Mutating a minibinder against thymidylate kinase

The target is thymidylate kinase from Gammaproteobacteria, the enzyme that phosphorylates thymidine monophosphate on the way to DNA synthesis.

Target sequence: MESTKRGRFITLEGIEGAGKSTQVDQLARLLRERGLSLITTREPGGSPIAERLRALLLDPLNTGMSETAELLLMFAARAEHLERTICPALESGIWVICDRFTDATYAYQGGGRGVDPARIAILENLVQGSLRPDLTLLFDLPPVLGLERARRRRGQADRFEQEALRFFESVRAVYRERAHACPERYRLIDASASLPEVTDHVRELATVFIDLTLNGRYADSNA

Starting binder, 63 residues: MYRVPNFDDDDDTLIEFTDNEVERAKYLARKFLKKHGSSFDLDDLAEDGNPFAFYFAIGLLTF

This is the structural model for those sequences.
């Protein structure tokens, strides 16, 4: 009846080997088939300033940077990405598919590297305010399967494998914990399934989300 | 510069890491390994052809 509906913010999350990049493309195709305007984007990056901030994090001359400074730079890049790319698209009725977002910071920096999640939450609230993804697709893969895929491509397992498994198990645990704490936003996808099965599951979940959104179940409260 | 398999795909597609990305991944790996009572260099493991070093590096560079 009245105003242009706000676009929806969809994120894809998961560890390496989960097939997430293929599913970004599949999701984008589905949205286009449904007549929706969309962009795809990823973290880190999405703007010139965000890329410069990423370069500071990656510069080997800066390896002595404190954990707090690293976290602040990550969120500064995210603030620029939101300001320049994500929020303008959403406000214009354009849907956003983002390959990883703040959930990855909780999982990788929090779970994997031991950063206090309370500090991540402070920065999340500062940078995003109330903005959260409308839907998060979590591609859940046991790390042992990701390792198995790496072994099949090259070399043999060794003692280093156990340390990497510890890291990725912690990453996965945080992703799963967040998904279970907020089932209305998250959809868990078994990424150990075959690629066609994963694609079918993504399309089913996205179709339901699109239909509910377009049929007024998520109608703008200000309408 | 390193080129590593794209573990999200079944084909032999490669992704590139800049020298800066490699050095940061090494730094983060050393820090993580020290925290868990291990002291070894990711560069040594990569030179030994350990593909898991690259899989771990990709995870460490994620934010």
């Amino acid at each position: 009846m009245e105003s242009t509906k706000r676009g929806r913010f969809i994120t894809l999350e998961g560890i390496e080997g989960a097939g997430k990049s293929t599913q970004v493309d599949q999701l984008a195709r589905l949205l286009r088939e449904r007549g929706l305007s969309l962009i795809t984007t990823r973290e880190p990056g999405g703007s010139p300033i965000a890329e410069r901030l990423r370069a500071l994090l990656l510069d080997p001359l800066n390896t002595g940077m404190s954990e707090t400074a690293e976290l602040l730079l990550m969120f500064a890049a995210r603030a620029e990405h939101l300001e320049r790319t994500i929020c303008p698209a959403l406000e214009s009725g354009i849907w956003v598919i983002c390959d990883r977002f703040t959930d990855a910071t909780y999982a990788y920096q929090g779970g994997g590297r031991g950063v206090d999640p309370a500090r991540i939450a402070i920065l999340e609230n500062l940078v995003q305010g109330s903005l959260r993804p409308d839907l998060t697709l979590l591609f859940d893969l046991p790390p042992v399967l990701g390792l198995e895929r790496a072994r099949r491509r090259r070399g043999q397992a060794d003692r280093f494998e156990q340390e990497a498994l510890r890291f990725f198990e912690s990453v996965r645990a945080v992703y799963r914990e967040r998904a279970h704490a907020c089932p209305e936003r998250y959809r868990l996808i078994d990424a150990s399934a075959s690629l066609p099965e994963v694609t079918d599951h993504v399309r089913e979940l996205a179709t339901v989300f699109i239909d509910l959104t377009l049929n007024g179940r998520y109608a703008d409260s200000n309408a | 510069m390193y080129r590593v398999p794209n573990f999200d795909d079944d084909d032999d597609t490669l992704i590139e890491f800049t020298d800066n990305e490699v050095e940061r991944a090494k730094y983060l790996a050393r820090k993580f390994l020290k925290k868990h009572g291990s002291s070894f260099d990711l560069d040594d493991l990569a030179e030994d052809g350990n593909p898991f070093a690259f899989y771990f590096a990709i995870g460490l560079l994620t934010f």

The site spans several target helices and loops. It includes a glycine-rich loop around E16 to G19, a stretch from R54 to M74, a region around R100 and Y108, and the helices carrying L147 and F160 to F168. The binder meets it with three helices and several loops. All structures and binding effects described here are inferred by computation, not observed in experiments. Each candidate is made from the baseline, meaning the best design so far, and compared with it.

1. If the binder undergoes D9->P + F52->T, its complex with the target is predicted to form far more readily. Loop residue D9 only grazes target S21 and T22, whereas proline rests against R149. In the third helix, F52 lies against target L147, F160, E161 and A164, while the smaller threonine makes only light contacts. Binder D8 also gains packing with target G17. Proline may steady the loop and threonine may relieve crowding, but their contributions cannot be separated. Both mutations enter the baseline.

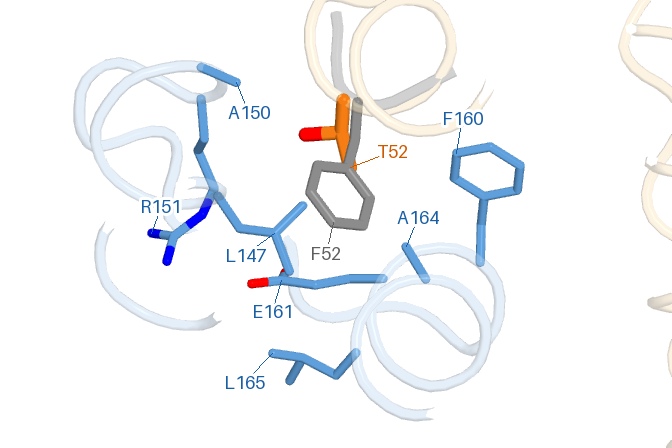
F52->T, with the old side chain gray, the new one orange and target residues, including L147, R151, F160 and E161, blue. In every panel, a dashed line is a polar contact in that particular model; the description keeps to bonds found in a majority of the models.

2. Set against the baseline, the Y55->R variant is predicted to bind far more weakly. In the third helix, tyrosine hydrogen-bonds to the backbone of target E16 and fits against E16, G146, L147, A150 and F168. Arginine keeps that bond and adds one to the G146 backbone, but loses A150 and F168. A flexible, charged chain probably substitutes poorly for a ring among these largely nonpolar neighbors. Y55 stays.

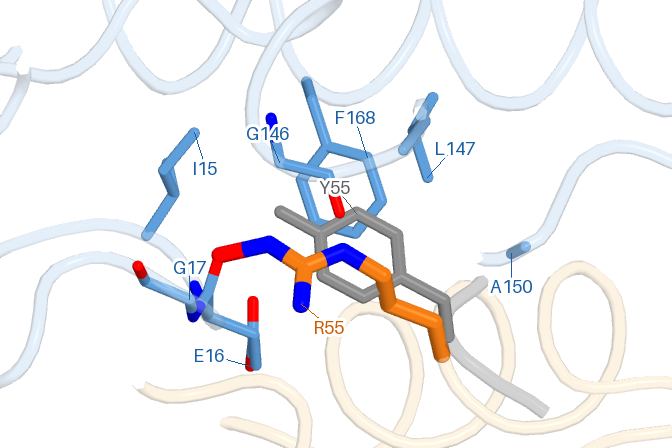
Y55->R among target E16, G146, L147, A150 and F168.

3. With G37->H, the binder is expected to bind about as tightly. Neither glycine nor histidine makes a lasting target contact from this loop position, so the added ring apparently has nothing to engage. The baseline is unchanged.

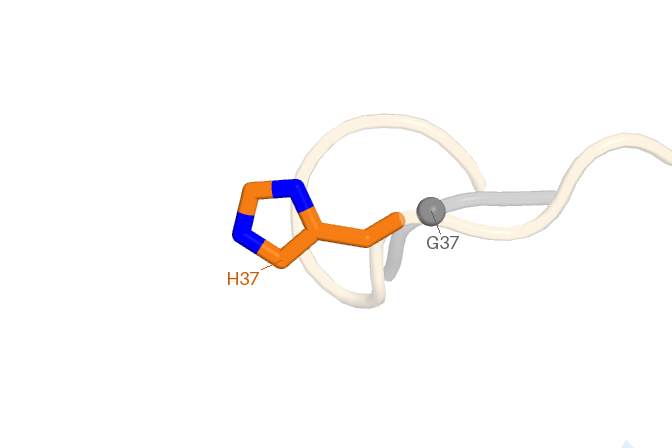
G37->H, with no target residue near enough to be drawn.

4. When it comes to D8->W, predicted binding gets worse. The loop aspartate hydrogen-bonds to target S21 and to the backbone of G17, A18 and G19, although it sits near the like charge of E16. Tryptophan trades those bonds for packing against G17 to G19, R149 and L195. Its bulk may be awkward beside this tight target loop, despite the wider contact. D8 is retained.

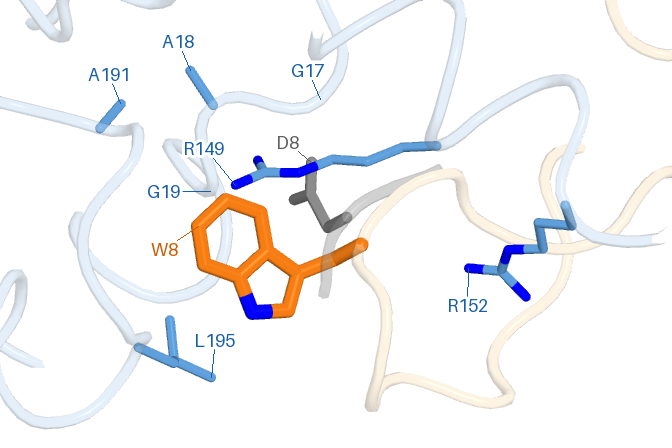
D8->W beside target G17, A18, G19, R149 and L195.

5. Consider I58->A. Relative to the baseline, predicted affinity is greatly raised. Both side chains touch target E16 from the third helix, and the differences appear elsewhere. Binder T52 settles against target L147 and E161, binder T62 gains a hydrogen bond to E16, and binder D8 is no longer close to that residue's negative charge. Trimming the branched side chain plausibly lets the helix seat better. A58 is carried forward.

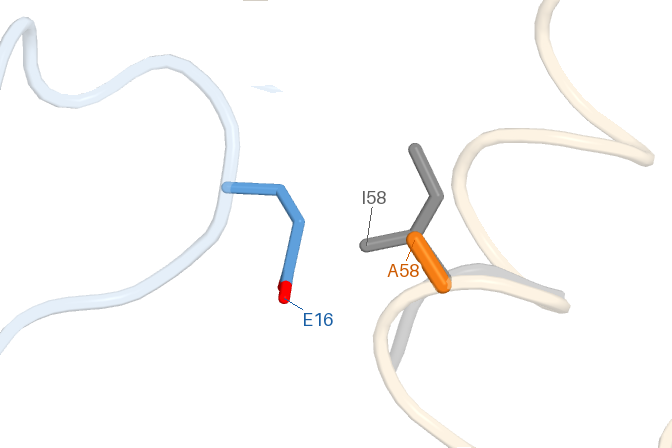
I58->A next to target E16.

6. If the binder takes on F56->W, the modelled complex forms about as readily. Phenylalanine in the third helix contacts target A164 and F167, and tryptophan extends this to F160, E163 and F168. There seems to be room for the larger ring, but touching more residues brings no clear advantage. The baseline keeps F56.

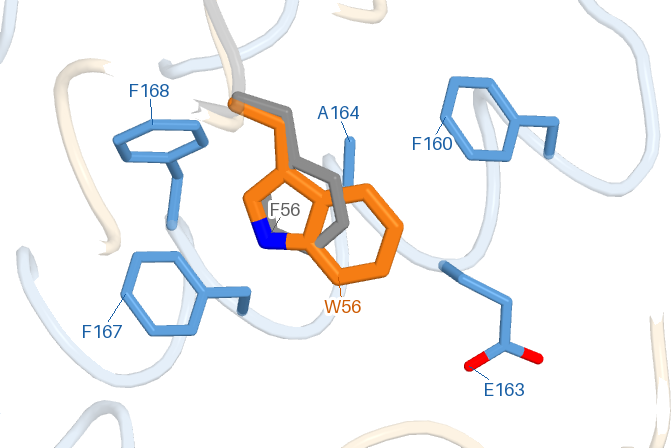
F56->W among target F160, E163, A164, F167 and F168.

7. The F7->W + D10->Y variant and the baseline are predicted to bind about the same. Both positions lie in a binder loop. W7 keeps the contacts with target E16 and A150 and adds G17, while Y10 leans on L195 as aspartate does. Meanwhile, binder D8 loses hydrogen bonds to the backbone of target A18, K20 and S21. Gains and losses may cancel, or both may be small. Neither mutation is kept.

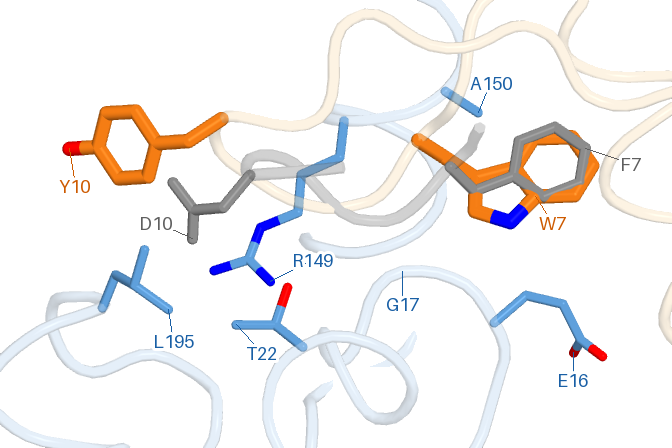
F7->W + D10->Y near target E16, G17, A150 and L195.

8. With E23->D, binding is expected to be roughly as tight as before. Either acid only brushes target P60 from the first helix, which suggests that length matters little here. Binder L45 loses its contact with target F160 at no evident cost. E23 remains.

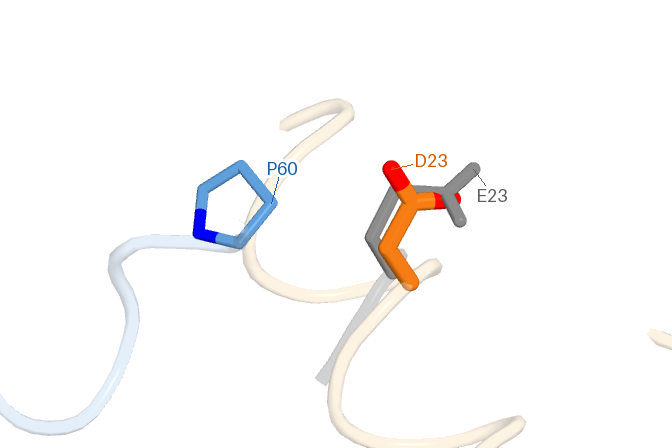
E23->D beside target P60.

9. As for E21->D, computed binding gets worse. Glutamate in the first helix forms a salt bridge with target R54 and lies against L58. Aspartate, one methylene shorter, keeps the bridge but loses L58, so reach may matter here. Elsewhere, binder T52 loses contact with target E161, and binder Y27 gains a hydrogen bond to the backbone of target T63. The candidate is set aside.

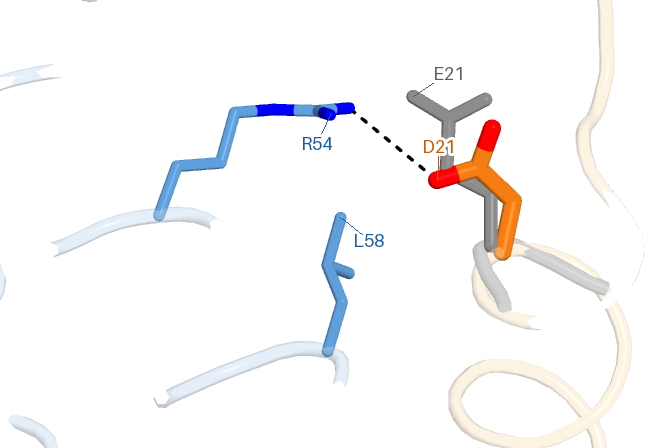
E21->D with target R54 and L58.

10. Take F40->T. Predicted affinity is neither clearly raised nor lowered. This loop position touches target F160 with either side chain, and binder Y27 again picks up its bond to the target T63 backbone. An aromatic ring appears dispensable at position 40, but the baseline stays as it is.

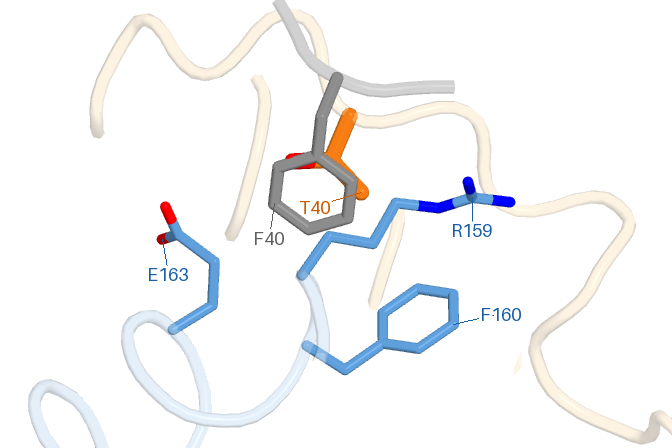
F40->T near target R159, F160 and E163.

11. If the binder undergoes R24->E, the complex is predicted to form far less readily. From the first helix, arginine makes a salt bridge with target E70, hydrogen-bonds to the L57 backbone and lies along L57 and L58, despite the positive R113 nearby. The glutamate variant cannot be placed reliably, so its contacts are unknown. A likely explanation is that an acid would repel E70 and could not donate the backbone hydrogen bond. R24 stays.

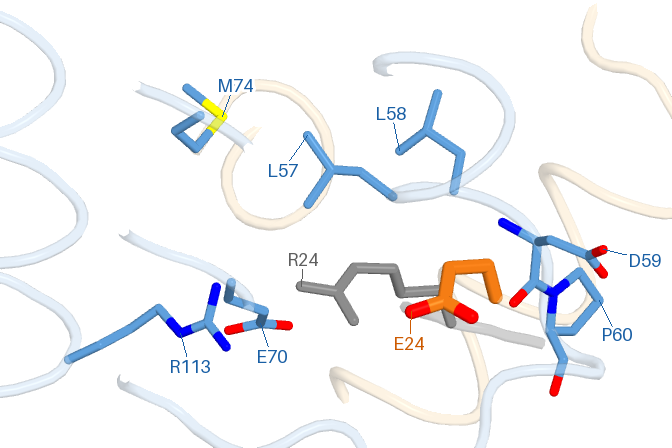
R24->E among target L57, L58, E70 and R113.

12. Compared with the baseline, the D8->T variant is modelled to bind about equally well. Aspartate here hydrogen-bonds along the target backbone from G17 to S21, whereas threonine just skims G17 and G19. Binder D10 and D11 also lose their respective contacts with target L195 and S21. The contacts do not explain why so much can be lost, but the result suggests that tryptophan's problem in candidate 4 is size more than missing bonds. D8 is kept.

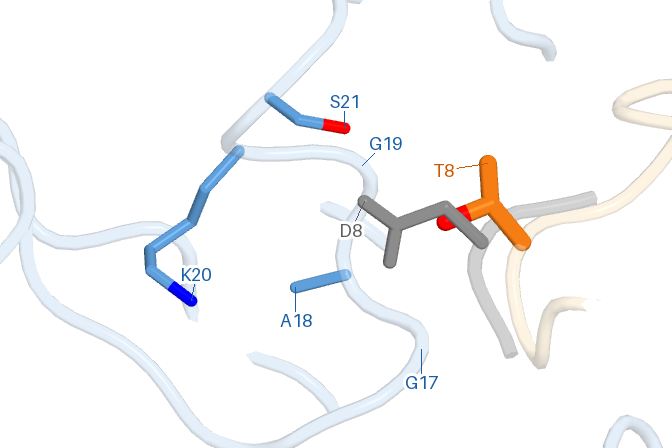
D8->T alongside target G17, A18, G19, K20 and S21.

13. With T62->L, the binder is expected to bind far less tightly. Near the binder's C terminus, threonine hydrogen-bonds to target E16, nestles against R100 and Y108, and bonds through its backbone to Q109. Leucine retains only the R100 contact. Binder N20 and F63 also lose target L58 and R54, respectively, although binder Y27 gains its bond to target T63. A larger side chain without a hydroxyl probably fits this polar region badly. T62 remains.

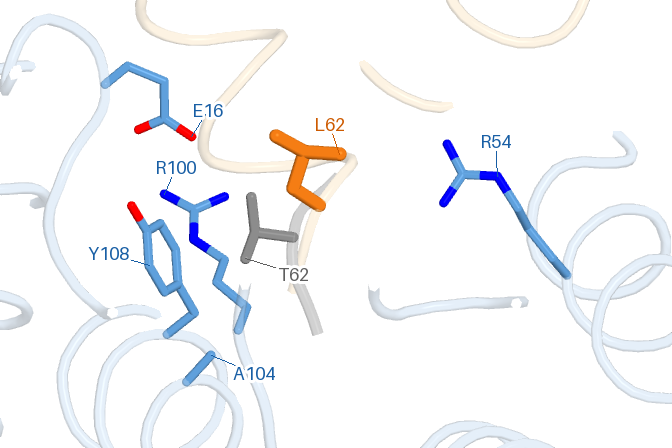
T62->L among target E16, R54, R100 and Y108.

14. When it comes to Y55->F, predicted binding stays about where it is. Phenylalanine preserves all of tyrosine's packing and the hydrogen bond to the target E16 backbone, so that bond evidently needs no hydroxyl. Binder T62 gains a bond to target R100. Together with candidate 2, this points to the ring as the useful feature. The mutation is not carried forward.

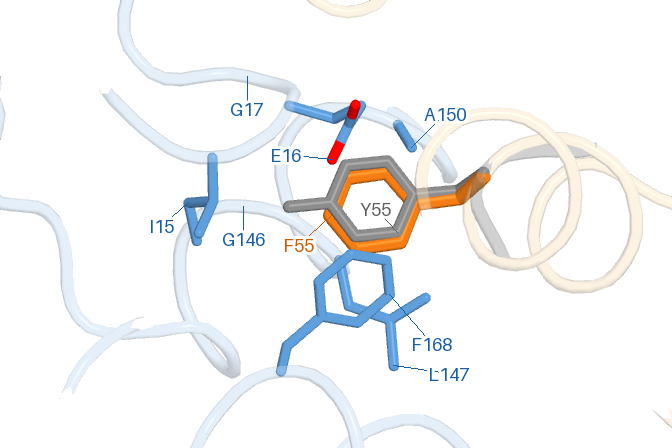
Y55->F surrounded by target E16, G146, L147, A150 and F168.

15. Consider A53->F. Computed affinity is raised well above the baseline's. Both residues contact target F160 from the third helix, but a phenyl ring offers much more nonpolar surface than a methyl group, which may account for the gain. Binder T62 adds a hydrogen bond to target R100. Binder D8 gives up its bonds to the target K20 and S21 backbone, and binder D11 its bond to S21. F53 joins the baseline.

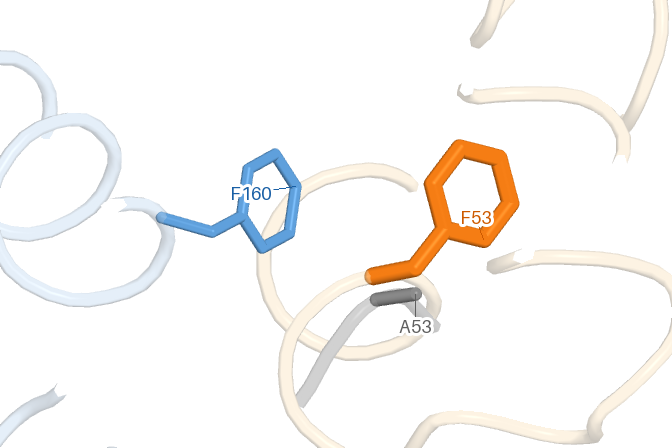
A53->F next to target F160.

16. If the binder carries N20->Y, the complex is expected to form about as readily. Asparagine in the first helix rests on target L58 and P60, and tyrosine adds D59. The extra contact may be too superficial to matter. The baseline keeps N20.

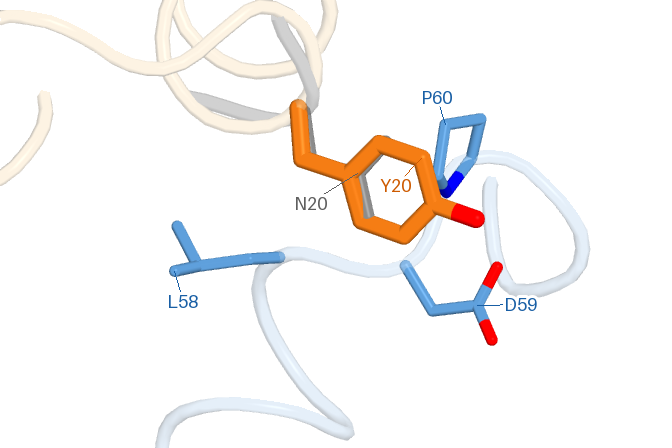
N20->Y beside target L58, D59 and P60.

17. Between the E21->Q variant and the baseline, predicted binding is about even. Glutamine gives up the salt bridge with target R54 but still reaches L58. Binder T52 gains a hydrogen bond to target E161, while binder F56 loses target F168. Candidate 9 keeps the charge and shortens the chain, and this one keeps the length and removes the charge, so length appears the more important property. E21 stays.

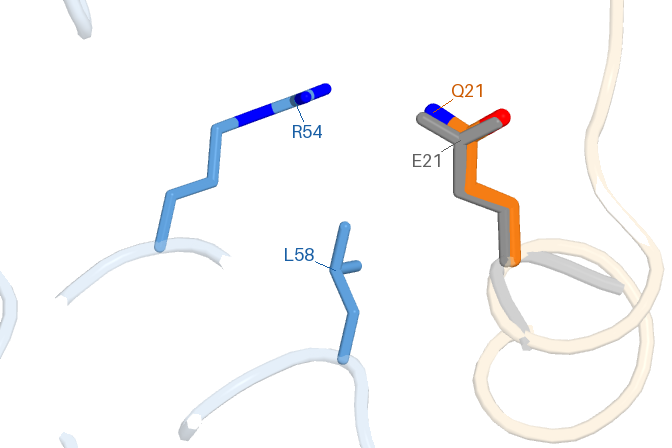
E21->Q with target R54 and L58.

18. With L28->I, the binder is expected to hold the target about as tightly. Leucine in the first helix scarcely reaches target R113, while isoleucine sits against it. Binder K35 loses its hydrogen bond to the R113 backbone, and binder N20 and F56 lose target L58 and F168, respectively. These shifts may offset one another, and the mutation is not kept.

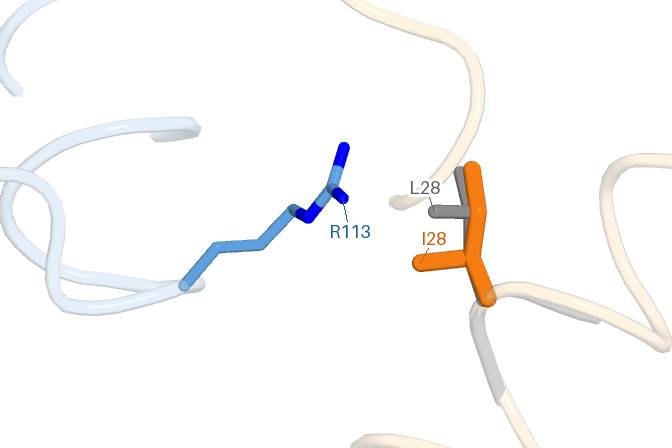
L28->I near target R113.

The best design overall is candidate 15, which carries D9->P + F52->T + A53->F + I58->A and is predicted to bind far better than the starting binder.

Final sequence: MYRVPNFDPDDDTLIEFTDNEVERAKYLARKFLKKHGSSFDLDDLAEDGNPTFFYFAAGLLTF

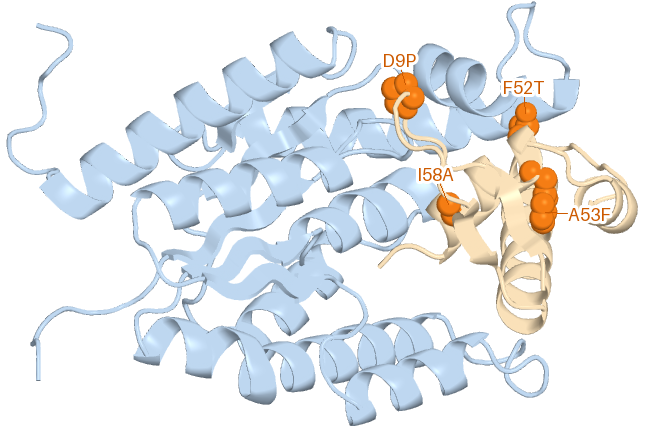
The whole final complex, with the target pale blue, the binder pale orange and the side chains that differ from the start as orange spheres.

The predictions favor a third binder helix with bulk in particular places: a ring at 53 against target F160, a ring at 55 against target L147, A150 and F168, and a small residue at 58 beside target E16. Either phenylalanine or tryptophan serves at 56. Threonine at 52 and proline at loop position 9 are favored as a pair, with their separate effects unknown.

Elsewhere, the predictions favor arginine at binder position 24, facing target E70 and the L57 backbone, and a small polar threonine at 62, near target R100, Y108 and Q109. Position 21 appears to need enough length to reach target L58, with or without a charge. Position 8 suits a compact side chain, aspartate or threonine, beside the glycine-rich loop. Binder positions 7, 10, 20, 23, 28, 37 and 40 tolerate the substitutions tried, without clear benefit.

The changes to avoid, by these predictions, are above all charge reversal at 24, arginine in place of the ring at 55 and leucine at 62, followed by tryptophan at 8 and a shortened acid at 21.